The starting design is a nanobody modelled against a RAMA domain-containing protein from Streptomycetaceae. All structures and outcomes here are computed, and the outcomes reflect the predicted interface rather than any measurement.

Target sequence: MTVVIRVSLPNATVETKTVGDDIHIDIRVAEDGSDSATSTTPGGLAPMLERGDLVAGEELYWSRPRLGVKHLATVLPNGWLQFDGKAYRTPSGAAVAAAHTAADGWTAWRRSRDGVIIGSLRNQD

Starting nanobody: DVQLVESGGGLVQPGGSLRLSCAASESIDDNMSMAWYRQGPGEQRELVAVIIQGGGTQYADSVKGRFTISRDNAKNMVYLLMSNLRPEDTAVYYCNRNPSSPWGQGTQVTVSS

Here is the predicted structure of the unmutated complex.
């Protein structure tokens, strides 16, 4: 007999563990859309890390000359991006945090060592 | 701006253990991401471990399984427990939350027989 449990909750994390003869299912919902409860979910930069196009600990920047600001961020080992003391699963999450408004991180962030827009790394074969 | 001071380094034999400490000048909590870096002689500074908001951890491949990052928000402390140390772990270790923030003095770890 197969038992199927379907969970349709945005931004939910599901944790299952066996306790004696019971299966415990813990469902957590992040209100802000981040995966703050665990870092095991691969970040949006994970494919670039796997290919070697980015290196963990590497600096990204977003220069906004009209505002006189240069934002700096760090690539994390699981493909997350650290900005201003917080970690974001995607470059757009970090860009929205930096801009305080809608932003596309894939066109905003550049690799500091050569200025390449990180979105161009995502689309490589 | 949070000031961070590293301590706990020293001379240790291969296979040994050390716990590094990072004292924060302001309250830290689960909403903050904190990281340890290291810089060996003549090398670039490299990321070693990070603890993200909510308590998740990530590690560089070179230290995974040997190092553990943790924090104690009540004491405003972040720790790096280093086990099974190797000569290549010799470096100055730094904690930081934001790469644009000034780096501290760091704490020297030397692994040598």
């Amino acid at each position: 007999m197969t038992v199927v449990i379907r969970v349709s909750l945005p931004n939910a994390t599901v944790e299952t563990k066996t306790v004696g003869d019971d299966i415990h299912i813990d469902i957590r919902v992040a209100e802000d859309g981040s995966d703050s409860a665990t870092s095991t979910t691969p970040g949006g930069l994970a494919p670039m890390l796997e290919r070697g196009d980015l290196v963990a600990g590497e600096e990204l920047y977003w220069s906004r000359p009209r505002l006189g600001v240069k934002h700096l961020a760090t690539v994390l080992p699981n493909g997350w991006l650290q900005f201003d003391g917080k970690a974001y699963r995607t470059p757009s999450g970090a860009a929205v945090a930096a801009a305080h408004t809608a932003a596309d991180g894939w066109t905003a962030w550049r690799r500091s060592r050569d200025g390449v827009i990180i979105g161009s790394l995502r689309n490589q074969d | 701006d949070v000031q961070l001071v590293e301590s706990g380094g020293g001379l240790v034999q291969p296979g040994g253990s050390l716990r590094l400490s990072c004292a924060a000048s302001e309250s830290i909590d689960d909403n903050m991401s904190m990281a340890w870096y290291r810089q060996g002689p003549g090398e670039q500074r490299e990321l070693v471990a990070v603890i993200i908001q909510g308590g998740g951890t990530q590690y560089a491949d070179s230290v995974k399984g040997r190092f553990t990052i943790s924090r104690d928000n009540a004491k405003n402390m972040v720790y790096l427990l280093m086990s099974n140390l190797r000569p290549e772990d010799t470096a100055v270790y730094y904690c930081n939350r934001n790469p644009s923030s000034p780096w501290g003095q760091g704490t020297q770890v030397t692994v040598s027989s």

Numbering runs sequentially along each chain, not by an antibody convention. The nanobody sits on a patch of strands and loops. In CDR1, Ser33 hydrogen-bonds to target Gln82 and Gly85. CDR2 spreads over target Ser39, Leu76 to Asn78, Trp80, Lys86 and Ala87, while framework Leu47 rests on target Gly57 and Pro77. CDR3 reaches target Gln82 and Leu72. Each trial mutates the nanobody's parent sequence, the best design so far.

## Trial 1

In CDR2, Ile52 packs against target Trp80 and Ala87; in CDR3, Ser100 rests on target Leu72. Should I52Y/S100Q be avoided?

Prediction: Yes, modelled binding drops sharply. The variant has no reliable pose. A tyrosine ring may be too bulky for the isoleucine's site, but either mutation could be responsible.

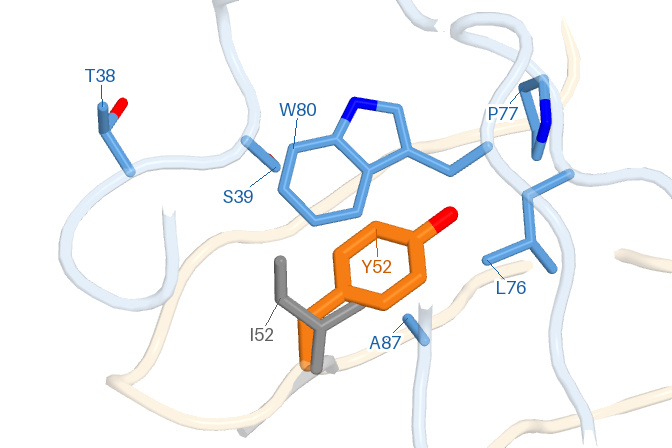
I52Y on the parent's pose near target Trp80 and Ala87, with old side chains gray, new ones orange and target residues blue. These views use one predicted model apiece and draw its polar contacts as dashes; the text counts only contacts that most of the models share.

## Trial 2

Gln58 in CDR2 lies against target Ser39, Pro77 and Asn78, hydrogen-bonding to the Asn78 backbone. Arg97 in CDR3 bonds through its own backbone to target Gln82. If Q58S/R97H were the only difference from the parent sequence, would binding remain the same?

Prediction: No, it is expected to fall steeply. The complex cannot be placed with confidence, and this pair alone cannot apportion the blame.

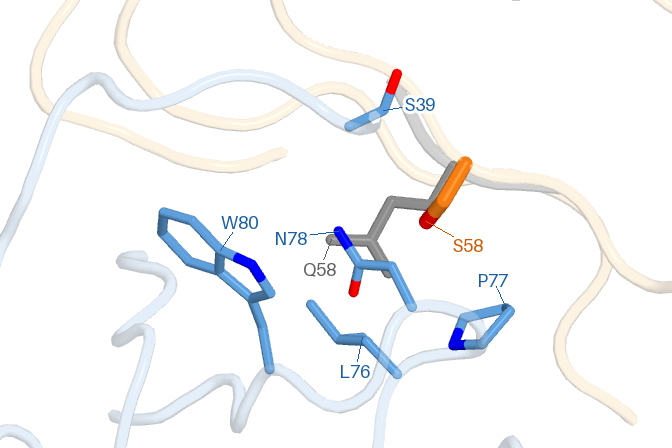
Q58S beside target Ser39, Pro77 and Asn78.

## Trial 3

Now only Gln58 changes, at its site on target Ser39, Pro77 and Asn78. Would the Q58S variant lose grip on the target?

Prediction: Yes, its modelled grip loosens, and its pose is uncertain. Serine is probably too short to cover this surface. The loss is smaller than in trial 2, suggesting that R97H adds harm of its own.

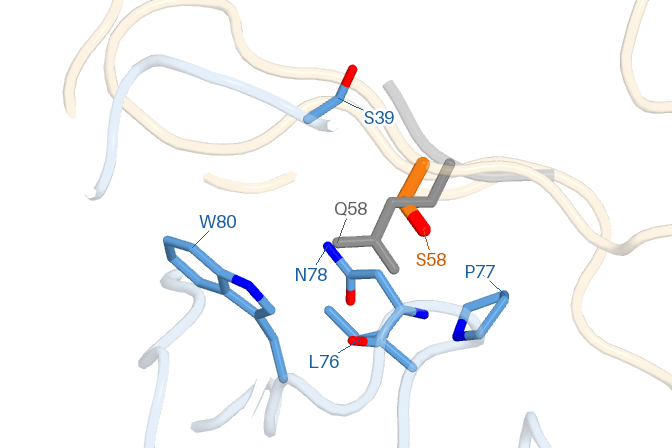
Q58S with target Leu76, Pro77, Asn78 and Trp80.

## Trial 4

In CDR1, Asn31 grazes target Gly85 and Lys86, while Ser33 bonds to target Gln82 and Gly85 and packs on Gln82 and Lys86. How does N31M/S33A affect complex formation?

Prediction: It is predicted to be about as favourable as before, so the parent stays. The pose shifts, however: Ala33 meets target Ala56, and Met31 finds no lasting contact. The tie therefore says little about alanine at the original site.

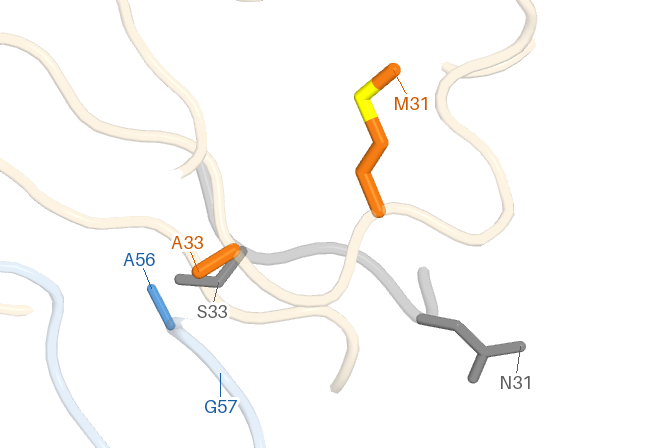
N31M/S33A near target Ala56 and Gly57, with the old binder laid onto the new pose.

## Trial 5

Gln58 covers target Ser39, Pro77 and Asn78, and the Arg97 backbone bonds to target Gln82. In the model, does Q58V/R97M tighten or loosen the complex?

Prediction: Neither; the modelled complex is about as tight, and the parent is retained. Val58 packs on target Pro77 and Asn78 without the hydrogen bond. Met97 keeps its backbone bond and adds contact with target Gly85, while binder Leu47 gains target Leu76. Nonpolar packing may offset the lost bond.

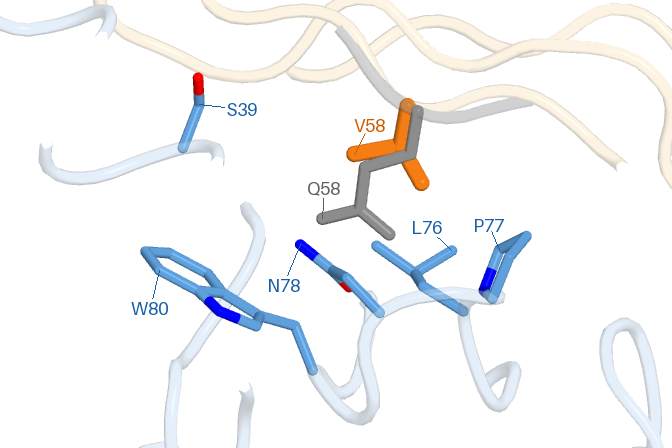
Q58V next to target Pro77 and Asn78.

## Trial 6

Gly54 in CDR2 only brushes target Ser36, and Arg97 has its backbone bond to target Gln82. Should G54R/R97K be avoided?

Prediction: Not necessarily; it is computed to be neutral and is not carried forward. Arg54 bonds to the backbone of target Asp35 and packs on Ser36, and Lys97 preserves the Gln82 bond. Binder Ser33 and Gln53 lose packing on target Gln82 and Lys86 respectively, perhaps cancelling the gain.

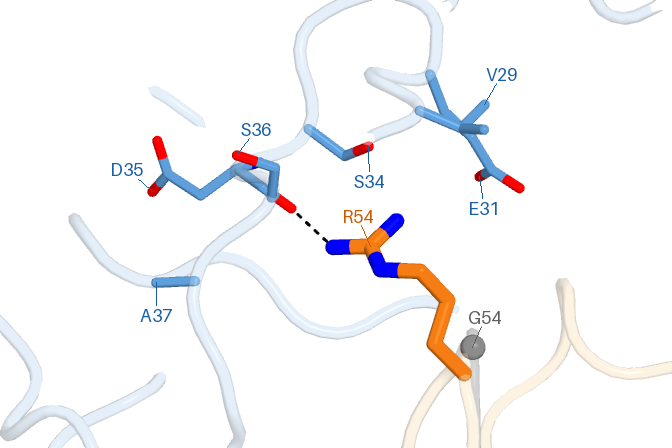
G54R beside target Asp35 and Ser36.

## Trial 7

Met34 in CDR1 hardly reaches target Gln82, while Gln58 sits on target Ser39, Pro77 and Asn78. With M34V/Q58I as the only difference, would binding remain the same?

Prediction: Yes, predicted binding is much the same, and the parent stands. Val34 stays marginal, and Ile58 covers target Leu76, Pro77 and Asn78. Binder Ser33 trades some Gln82 contacts for a bond to the target's Lys86 backbone, Asn98 gains target Asp84, and Thr57 loses its bond to target Ser39. Again, a branched hydrocarbon seems an adequate substitute at position 58.

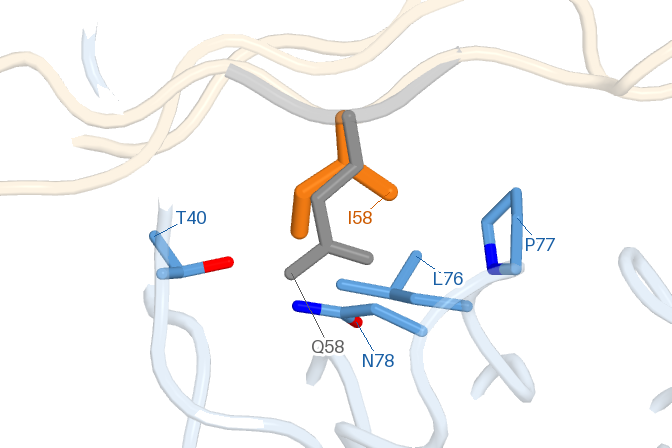
Q58I near target Leu76, Pro77 and Asn78, with the old binder laid onto the new pose.

## Trial 8

In CDR3, Asn98 skims target Asp84, and Pro99 skims target Ala73 and Thr74. Would the N98G/P99A variant lose grip on the target?

Prediction: No, its modelled grip tightens, and it becomes the parent sequence. Gly98 makes little contact, but Ala99 packs on target Leu72 and Ala73 and forms a backbone hydrogen bond to Thr74. Removing proline frees a backbone NH and glycine adds flexibility, so either or both may help the loop settle.

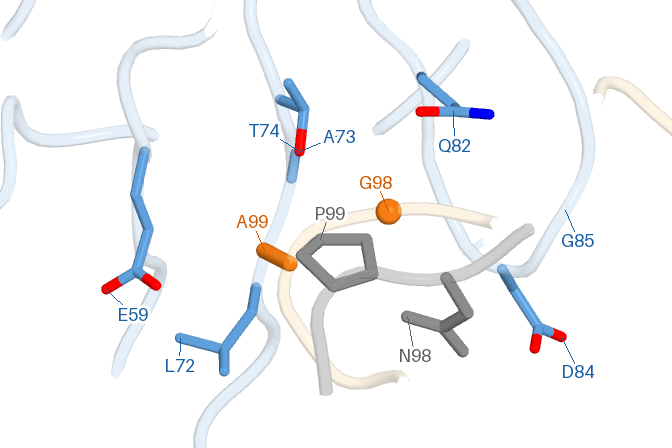
N98G/P99A near target Leu72, Ala73, Thr74 and Gln82.

## Trial 9

Gly56 in CDR2 has only a glancing contact with target Ser39. What does G56R do to complex formation?

Prediction: Complex formation is predicted to be disfavoured. Arg56 gains no real contact, and binder Ile52 loses the packing on target Ser39 that it has in this parent. The turn may depend on glycine's small size or backbone freedom.

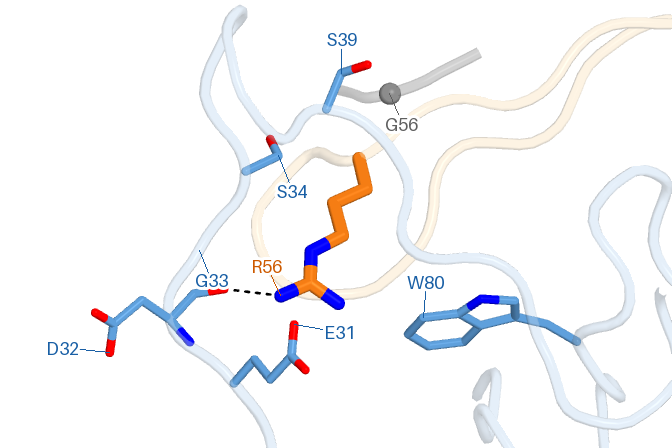
G56R near target Ser34, Ser39 and Trp80.

## Trial 10

Ser33 hydrogen-bonds to target Gln82 and Gly85 and packs on Gln82 and Lys86. In the model, does S33V tighten or loosen the complex?

Prediction: It tightens the modelled complex and joins the parent sequence. Val33 gives up the Gln82 bonds, keeps the backbone pairing with Gly85, and packs across target Gln82, Gly85, Lys86 and Ala87. Binder Val50 shifts from target Leu76 to Pro77, and Ala99 leaves target Ala73. Filling this site apparently matters more than serine's hydroxyl.

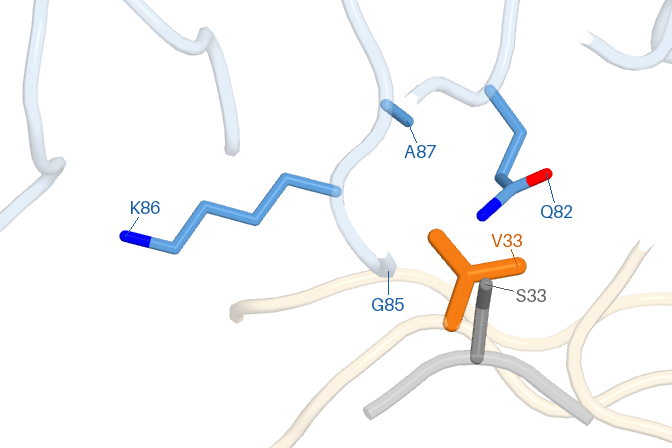
S33V among target Gln82, Gly85, Lys86 and Ala87.

## Trial 11

Val50 in CDR2 now rests on target Pro77, and Arg97 retains its backbone bond to target Gln82. Should V50M/R97H be avoided?

Prediction: Yes, computed binding drops heavily, with no dependable pose. This is the second large loss involving His97, whose ring may fit worse than flexible arginine, lysine or methionine. Crowding by Met50 could also contribute.

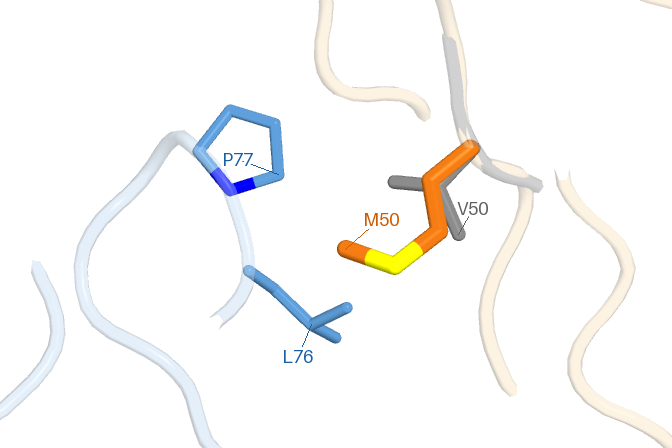
V50M on the parent's pose, near target Leu76 and Pro77.

## Trial 12

Gln58 bonds to the backbones of target Ser39 and Asn78 and packs on both, as well as Pro77. Gly98 lightly touches target Thr74 and Gln82. Would binding remain the same with Q58R/G98A?

Prediction: No, it is expected to decrease greatly, and the pose is unresolved. Arginine's length and charge may not suit a site that accommodates glutamine, valine and isoleucine, though Ala98 is not tested separately.

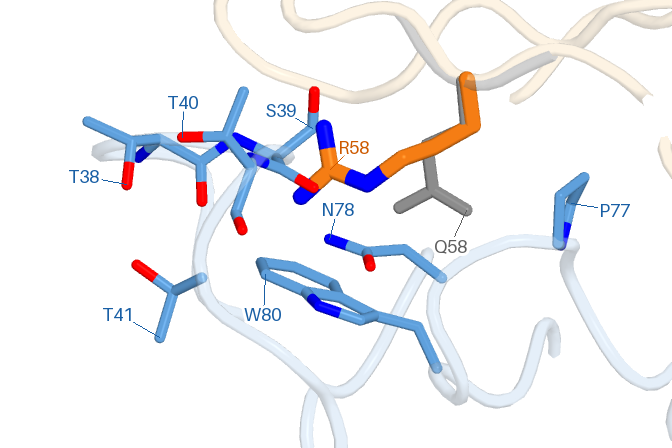
Q58R on the parent's pose, near target Ser39, Pro77 and Asn78.

## Trial 13

In CDR2, Gly54 has no consistent target contact and Gly56 grazes target Ser39. Would the G54L/G56P variant lose grip?

Prediction: Yes, its modelled grip loosens drastically, leaving no trustworthy pose. Proline restricts the backbone and may distort this turn, although leucine's share is unknown.

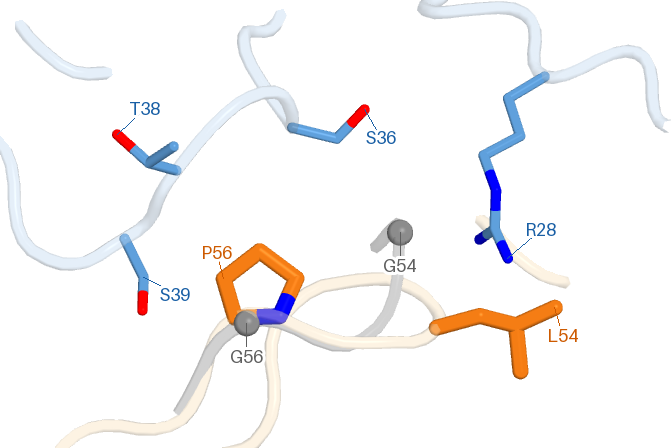
G54L/G56P on the parent's pose, near target Ser36, Thr38 and Ser39.

## Trial 14

Met32 in CDR1 packs on target Gly85, while Gly54 stays mostly clear of the target. How does M32Y/G54T affect complex formation?

Prediction: It is predicted to be less favourable, so the parent stays. Tyr32 still meets target Gly85, Thr54 makes no stable contact, and binder Leu47 gains target Ala56 and Leu76. These contacts do not explain the decline.

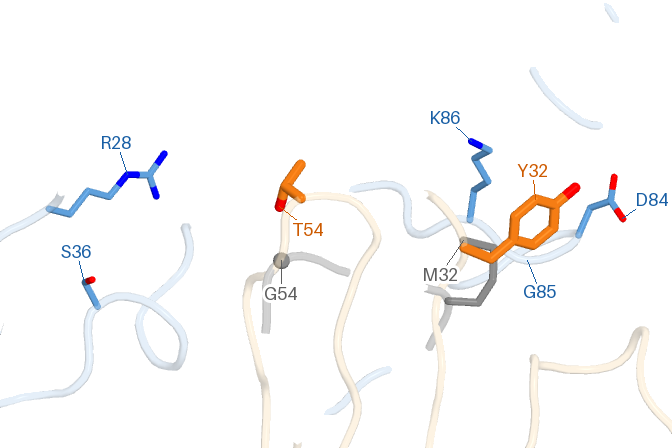
M32Y/G54T with target Ser36, Asp84, Gly85 and Lys86.

## Trial 15

Gln53 in CDR2 packs on target Lys86 and Ala87 and bonds to the Ala87 backbone; Gly56 brushes target Ser39. In the model, does Q53D/G56P tighten or loosen the complex?

Prediction: It loosens the modelled complex severely, and no clear pose emerges. Pro56 again accompanies a large loss. Aspartate may hurt too, being shorter than glutamine and normally unable to donate a side-chain hydrogen bond.

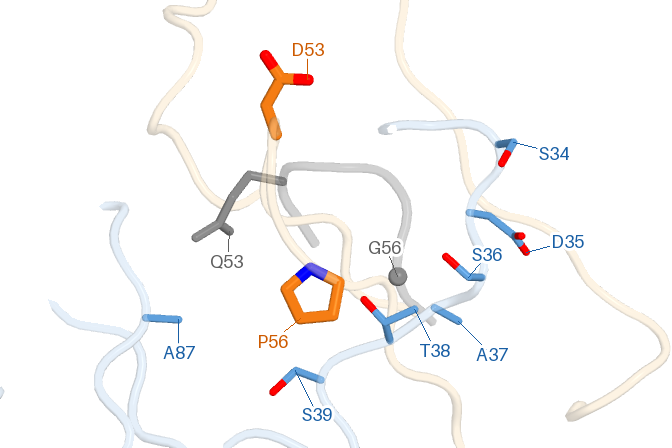
Q53D/G56P near target Ser39 and Ala87.

## Trial 16

Gly98 makes faint contact with target Thr74 and Gln82. Ala99 now packs on target Glu59 and keeps its backbone bond to target Thr74. Should G98T/A99H be avoided?

Prediction: No, it boosts predicted binding and is kept. Thr98 packs on target Gln82, while His99 only skims target Gln82 and Asp84. The backbone bonds from binder positions 97 and 99 disappear. Threonine's packing may help, but the contacts do not fully explain the gain, and neither mutation is isolated.

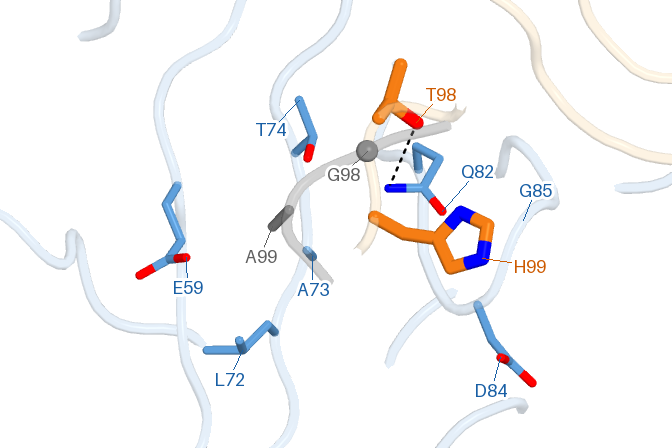
G98T/A99H near target Thr74, Gln82 and Asp84.

## The best design

Final sequence: DVQLVESGGGLVQPGGSLRLSCAASESIDDNMVMAWYRQGPGEQRELVAVIIQGGGTQYADSVKGRFTISRDNAKNMVYLLMSNLRPEDTAVYYCNRTHSSPWGQGTQVTVSS

This design carries S33V/N98T/P99H relative to the start. It is predicted to bind far better, with a confidently modelled interface.

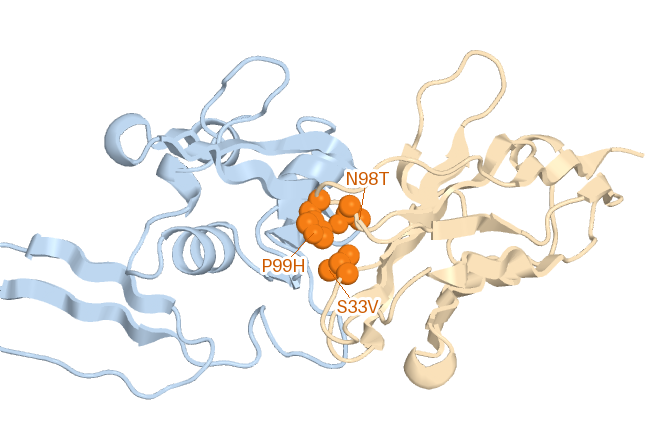
The final complex, with the target pale blue, the binder pale orange and the changed side chains as orange spheres.

## What the predictions favour

The models favour a compact, nonpolar valine at binder position 33, filling the site formed by target Gln82 and Gly85 to Ala87 while pairing backbones with Gly85. Beside it, binder Met32 covers target Gly85.

CDR2 carries much of the remaining interface. Ile52 packs on target Ser39, Trp80 and Ala87, Gln53 bonds to the target's Ala87 backbone, and the Thr57 backbone bonds to target Ser39. Binder Leu47 and Val50 supply nonpolar cover for target Pro77. Position 58 appears to need a medium-sized, uncharged side chain over target Pro77 and Asn78: glutamine, with valine or isoleucine tolerated in paired mutations. In CDR3, the predictions prefer Thr98 against target Gln82 together with His99, and both gains in this loop come without proline at 99.

The clearest mutations to avoid are Q58S and G56R, each predicted to weaken binding alone, so glycine is the safest choice at 56. His97 and Pro56 are suspect because each appears in two large predicted losses. Tyr52, Met50, Asp53, Arg58 and the other mutations seen only once in a losing pair call for caution, but their individual effects remain unknown.